# Side-chain swaps in a nanobody directed at a bacterial isomerase

Target sequence: MLIQMVNIKVKEGHAAEFLEAFRINYEGTRSEPGNLRFDVLRDPQDENTFLIYEVFRSAEALEDHRRTEHYKECVRIIDPILAGPRTKVYYNAEMADFL

Starting nanobody sequence: EVQLVESGGGLVQPGGSLRLSCAASGFTISDYDVSWVRQAPGKGLEWIGRISHRGSTYYNPSLKSLVTISRDNSKNTLYLQMNSLRAEDTATYYCARDLDVDENVPEPLPELLEYWGQGTTVTVSS

The target was (4S)-4-hydroxy-5-phosphonooxypentane-2,3-dione isomerase from Alphaproteobacteria. The site comprised a target strand (T87 to Y90), the preceding loop (P85 and R86) and nearby helical residues, including L62, E63, R66 and Y71. The 126-residue nanobody met it mainly through its CDR3 loop, with CDR1 beside target P85.

Residues were numbered sequentially along each chain, without an antibody numbering scheme. Every swap was made in the binder, on the best design so far, called the template. All structures and binding changes were computational predictions, and none was measured experimentally.

## 1. Position 32

The first design swapped Y to H at position 32, where the CDR1 tyrosine rested against target P85. This was predicted to impair binding severely, and the binder could not be placed reliably. Aromatic rings often stack on proline, and the smaller, more polar histidine may have done so less well.

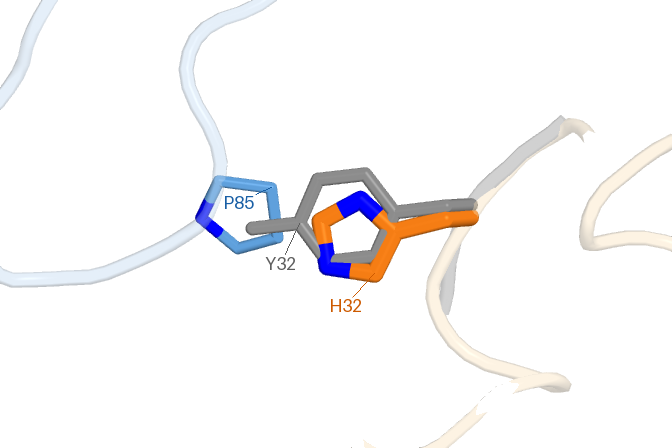
Y to H at position 32 beside target P85, overlaid on the template's pose, with the old side chain gray, the new one orange and the target blue. Each close-up shows one of several predicted models, with close polar atoms joined by dashes; the text follows the consensus of the predictions, so the two can differ.

## 2. Positions 98, 101 and 112

This design combined D to I at position 98, V to K at position 101 and L to A at position 112. D98 had formed salt bridges with target R66 and K88, V101 backbone hydrogen bonds with target R86 and K88, and L112 contacts with target L62, E63 and R66. Strong destabilization of the complex was predicted, with no dependable pose. Losing an acid and adding a base near positive target residues was a plausible cause, although no swap was isolated.

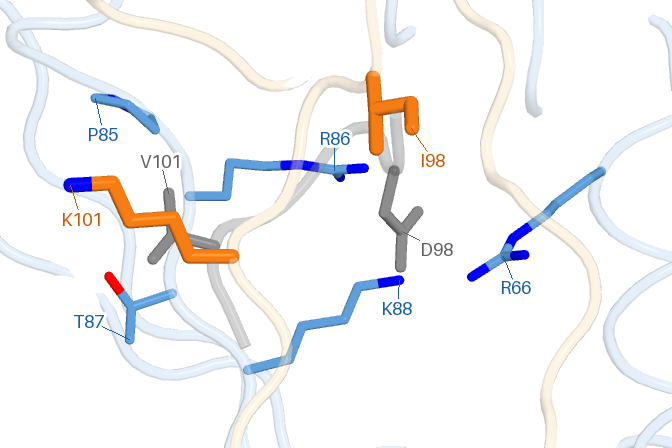
V to K at position 101 and D to I at position 98, with target R66, R86 and K88.

## 3. Positions 32, 104 and 114

The swaps were Y to F at position 32, N to Y at position 104 and E to R at position 114. On the target, Y32 had touched P85, N104 had touched V89 and hydrogen-bonded to the Y90 backbone, and E114 had hydrogen-bonded to Y71. Together they were predicted to impair binding greatly. The arrangement of the chains was uncertain, so lost hydrogen bonds remained only a possible explanation.

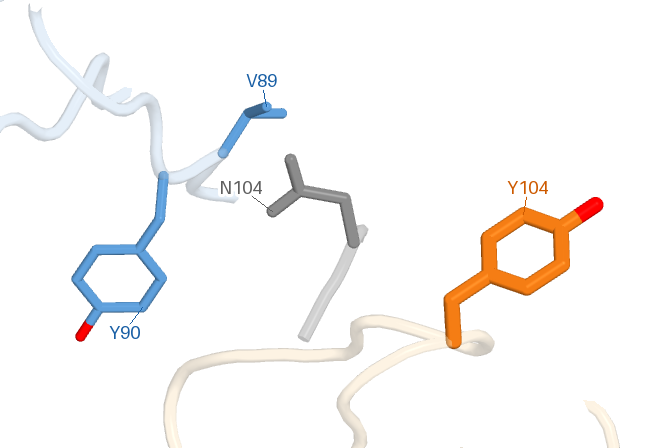
N to Y at position 104, overlaid on the template's pose, with target V89 and Y90.

## 4. Position 100

Swapping D to S at position 100 replaced an aspartate that lay against target R86 and K88 and paired with the charge of R86. The complex was predicted to be much less stable. No reliable pose emerged, but a short, neutral serine presumably could not replace the salt bridge.

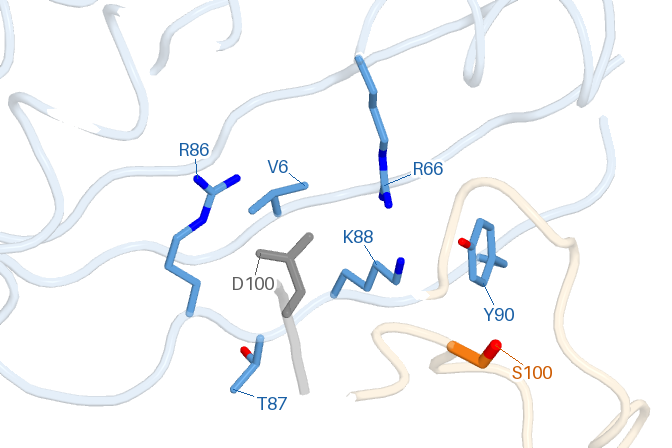
D to S at position 100, overlaid on the template's pose, with target R66, R86 and K88.

## 5. Position 100

The same salt-bridge partner of target R86 was swapped from D to E at position 100. This was predicted to impair binding, though less than serine had, and the binder's placement was unresolved. Charge alone was apparently insufficient in this template.

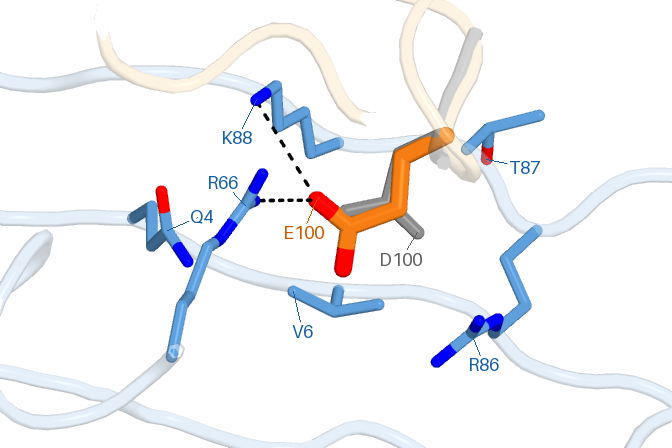
D to E at position 100, with target R66, R86 and K88.

## 6. Position 105

This design swapped V to M at position 105, where valine touched target Y90. It was predicted to improve binding and became the template. Methionine kept that contact, while binder L112 shifted from target E63 to A59. The longer, flexible side chain may have fitted the aromatic ring more closely.

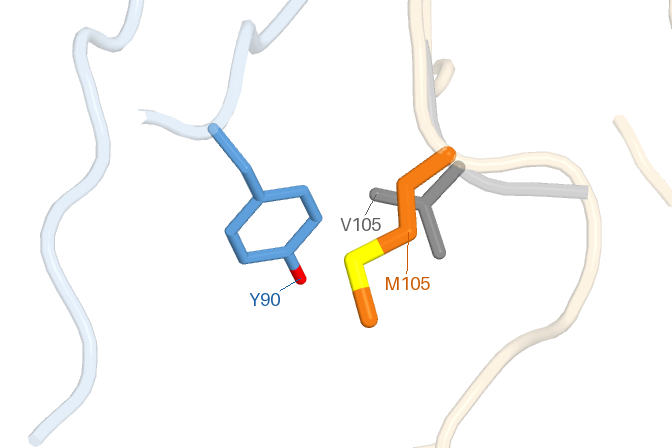
V to M at position 105, with target Y90.

## 7. Positions 100, 110 and 111

The swaps were D to E at position 100, P to L at position 110 and E to A at position 111. D100 had paired with target R86, P110 had lacked a consistent partner, and E111 had sat against the like-charged target E63. The combination was predicted to stabilize the complex, and all three swaps were carried forward.

E100 formed salt bridges with target R66, R86 and K88 and reached target V6. A111 still touched target E63, L110 made no lasting contact, and binder E114 lost its hydrogen bond to target Y71. Since glutamate alone had been unfavorable in design 5, context probably mattered. Relief of repulsion at 111 or a freer backbone at 110 may have let it reach the basic cluster, but the contributions could not be separated.

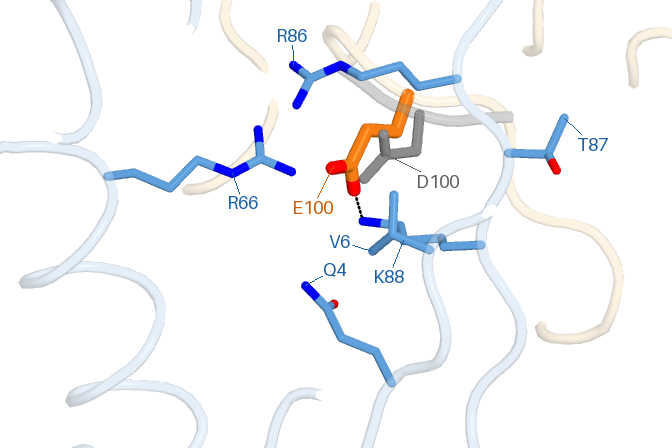
D to E at position 100, with target V6, R66, R86 and K88.

## 8. Position 100

Swapping E to W at position 100 replaced the glutamate that bridged target R66, R86 and K88. Binding was predicted to be severely impaired, and no trustworthy pose was obtained. The bulky, uncharged indole probably suited neither the space nor the charge there.

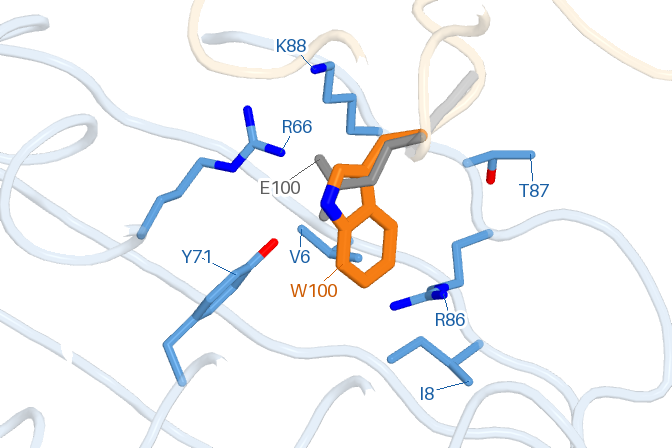
E to W at position 100, with target R66, Y71, R86 and K88.

## 9. Position 104

The next swap was N to M at position 104, whose asparagine touched target V89 and hydrogen-bonded to the target's Y90 backbone. It was predicted to destabilize the complex greatly, leaving the geometry uncertain. Neither methionine nor the tyrosine of design 3 had an amide group, which suggested a need for that short polar side chain.

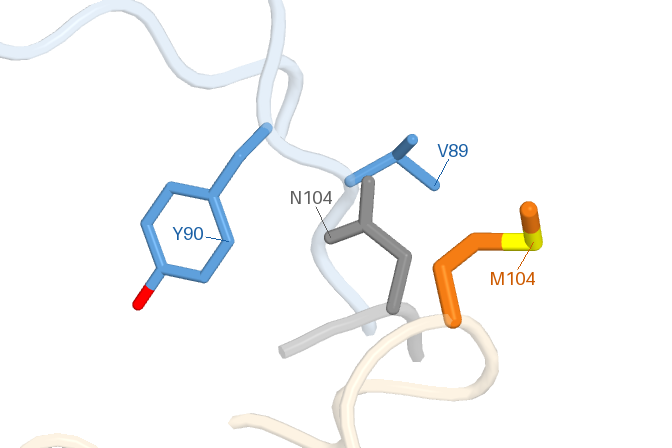
N to M at position 104, with target V89 and Y90.

## 10. Positions 32, 101 and 102

This design joined Y to E at position 32, V to L at position 101 and D to E at position 102. Y32 had touched target P85, V101 target P85 and T87, and D102 target Y90. A large impairment of binding was predicted. L101 retained the packing and the backbone bonds to target R86 and K88, and E102 added contact with K88, but E32 no longer engaged the target. Loss of the tyrosine ring was a likely contributor, consistent with design 1, although it was not isolated here.

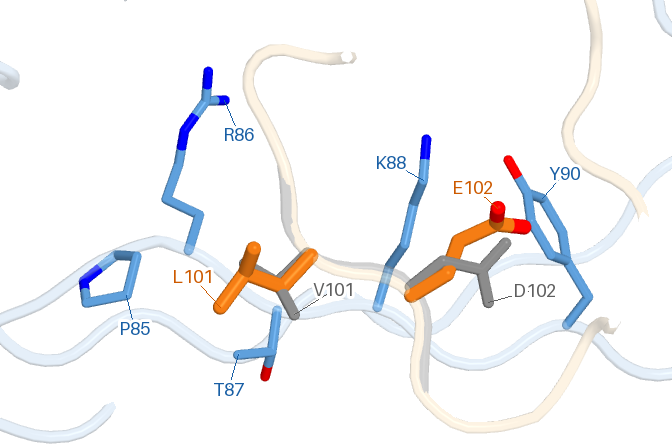
V to L at position 101 and D to E at position 102, with target P85, T87, K88 and Y90.

## 11. Position 102

Here D to E at position 102 was made alone, lengthening the acid that lay against target Y90. Predicted binding was essentially unchanged, and the template was retained. E102 still touched Y90, while binder E100 lost contact with target V6. The position seemed to tolerate extra length without profiting from it.

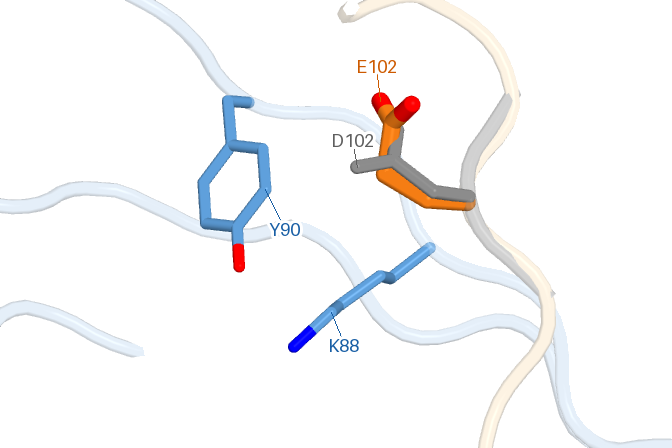
D to E at position 102, with target K88 and Y90.

## 12. Positions 100, 107 and 112

The swaps were E to D at position 100, E to Y at position 107 and L to G at position 112. E100 had bridged the target's basic cluster, E107 had no regular partner, and L112 had covered target L62, E63 and R66. The complex was predicted to be strongly destabilized and could not be modelled with confidence. A shorter acid and the missing leucine, also replaced in design 2, could each have contributed.

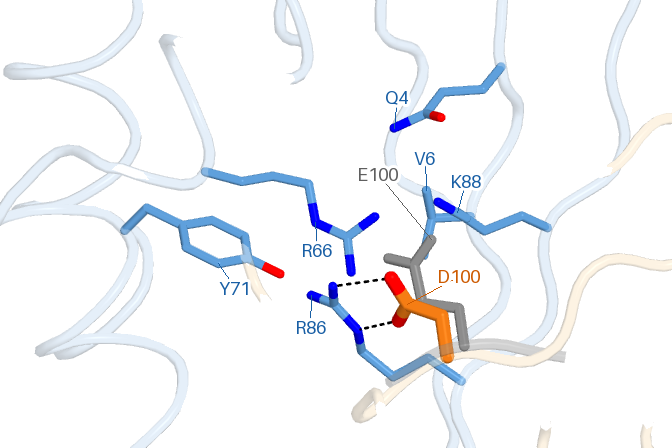
E to D at position 100, with target R66, R86 and K88.

## 13. Position 100

Swapping E to Y at position 100 put a phenol ring in place of the carboxylate among target R66, R86 and K88. This was predicted to impair binding sharply. The pose was unreliable, but a ring and hydroxyl apparently could not substitute for charge pairing.

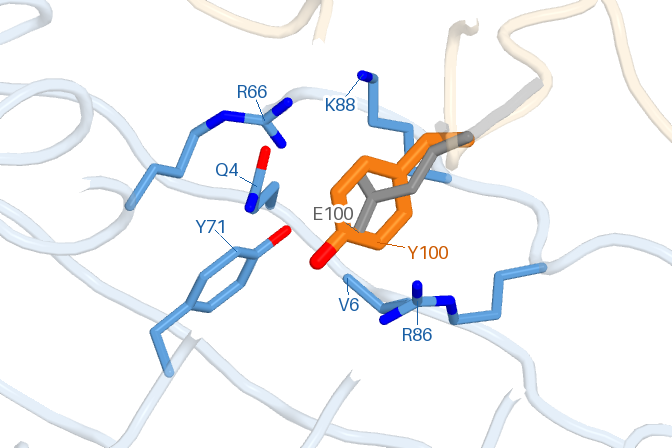
E to Y at position 100, with target R66, Y71, R86 and K88.

## 14. Position 98

This design swapped D to N at position 98, where aspartate formed salt bridges with target R66 and K88. The prediction was a much less stable complex. N98 held no persistent target contact, and binder E100 lost its salt bridge to target R86. Because asparagine nearly matches aspartate in shape, the missing charge was the probable cause.

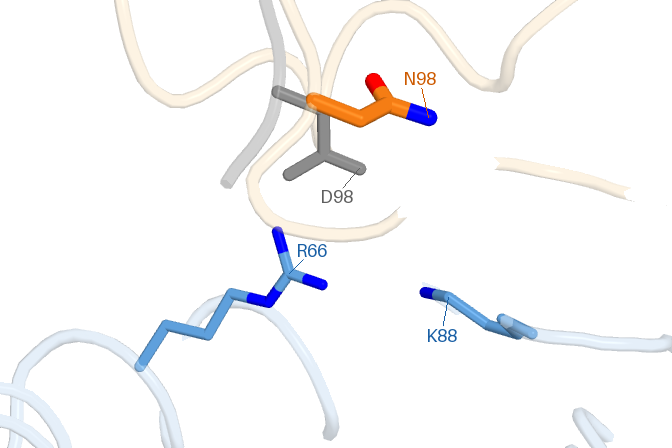
D to N at position 98, with target R66 and K88.

## 15. Position 102

Swapping D to Q at position 102 replaced the aspartate beside target Y90 with a longer, neutral amide. Binding was predicted to improve, and this design became the template. Q102 lay against target K88 as well as Y90, while binder E100 lost contact with target V6. As the similarly sized glutamate had brought no gain, removing a charge from this acidic stretch of CDR3 may have been what helped.

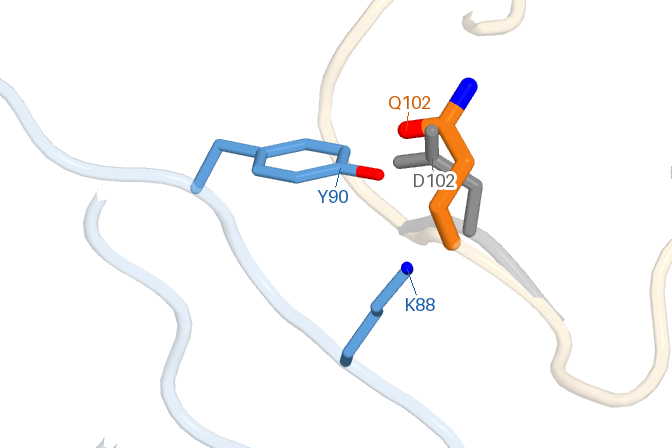
D to Q at position 102, with target K88 and Y90.

## 16. Position 103

The swap was E to F at position 103, where glutamate touched target T87 and V89 and shared a backbone hydrogen bond with target K88. It was predicted to destabilize the complex greatly. F103 kept these contacts, so they did not explain the result. Elsewhere, binder E100 lost its salt bridge to target R86 and binder L99 moved off target Y71, hinting at an indirect disturbance of the loop.

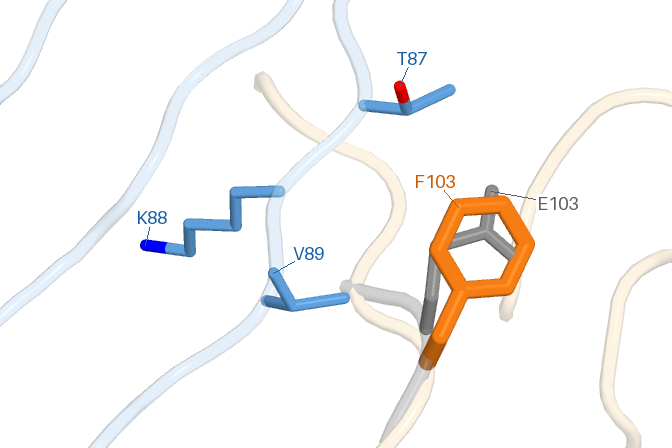
E to F at position 103, with target T87, K88 and V89.

## 17. Position 100

E to W at position 100 was repeated in the template carrying Q102, where glutamate still bridged target R66, R86 and K88. Severely impaired binding was again predicted, with no settled pose. The neighboring glutamine apparently had not eased the need for an acid.

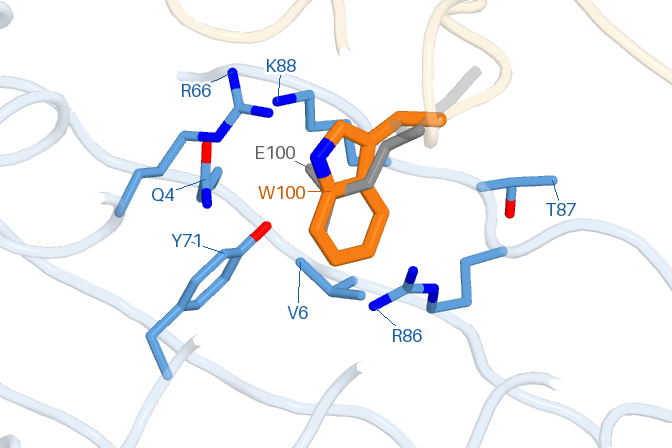
E to W at position 100, with target V6, R66, R86 and K88.

## 18. Position 98

Swapping D to W at position 98 replaced the aspartate paired with target R66 and K88. The complex was predicted to be far less stable, and the binder's position was undetermined. As with asparagine, the lost charge was a likely cause, perhaps compounded by bulk.

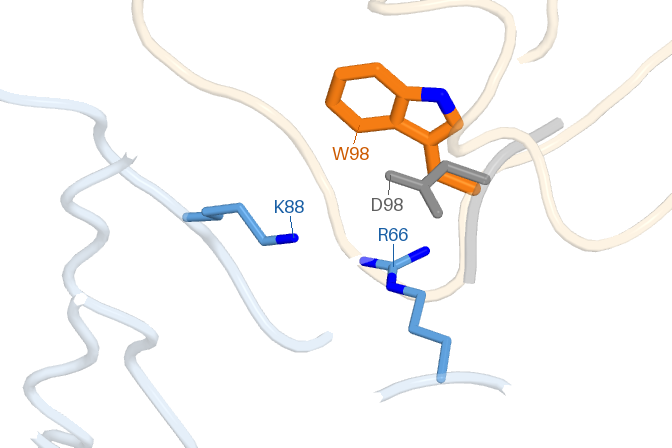
D to W at position 98, with target R66 and K88.

## The best design and what the predictions favored

Design 15 ranked highest. It carried E100, Q102, M105, L110 and A111 and was predicted to bind far better than the starting nanobody, with moderate confidence in the modelled interface.

Final sequence: EVQLVESGGGLVQPGGSLRLSCAASGFTISDYDVSWVRQAPGKGLEWIGRISHRGSTYYNPSLKSLVTISRDNSKNTLYLQMNSLRAEDTATYYCARDLEVQENMPEPLLALLEYWGQGTTVTVSS

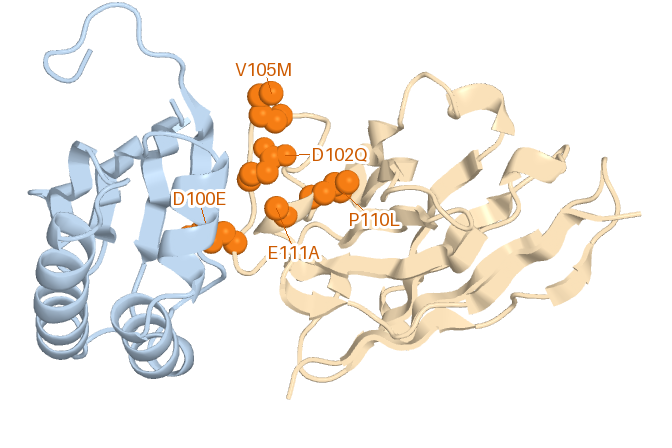
The whole final complex, with the target pale blue, the binder pale orange and side chains that differ from the start as orange spheres.

The predictions favored a CDR3 that paired its backbone with target R86 and K88 through binder positions 101 and 103, while presenting acids to target R66, R86 and K88. These were aspartate at 98 and glutamate at 100, the latter preferred over aspartate only alongside L110 and A111. Around this core, they favored tyrosine at 32 against target P85, asparagine at 104 for its bond to the target backbone, and neutral glutamine at 102 and flexible methionine at 105 against target Y90. Leucine at 112 and an uncharged residue at 111, facing target E63, had support only from combined swaps. The changes to avoid were loss of charge at 98 or 100, aromatic bulk at 98, 100 or 103, and replacement of binder Y32 or N104.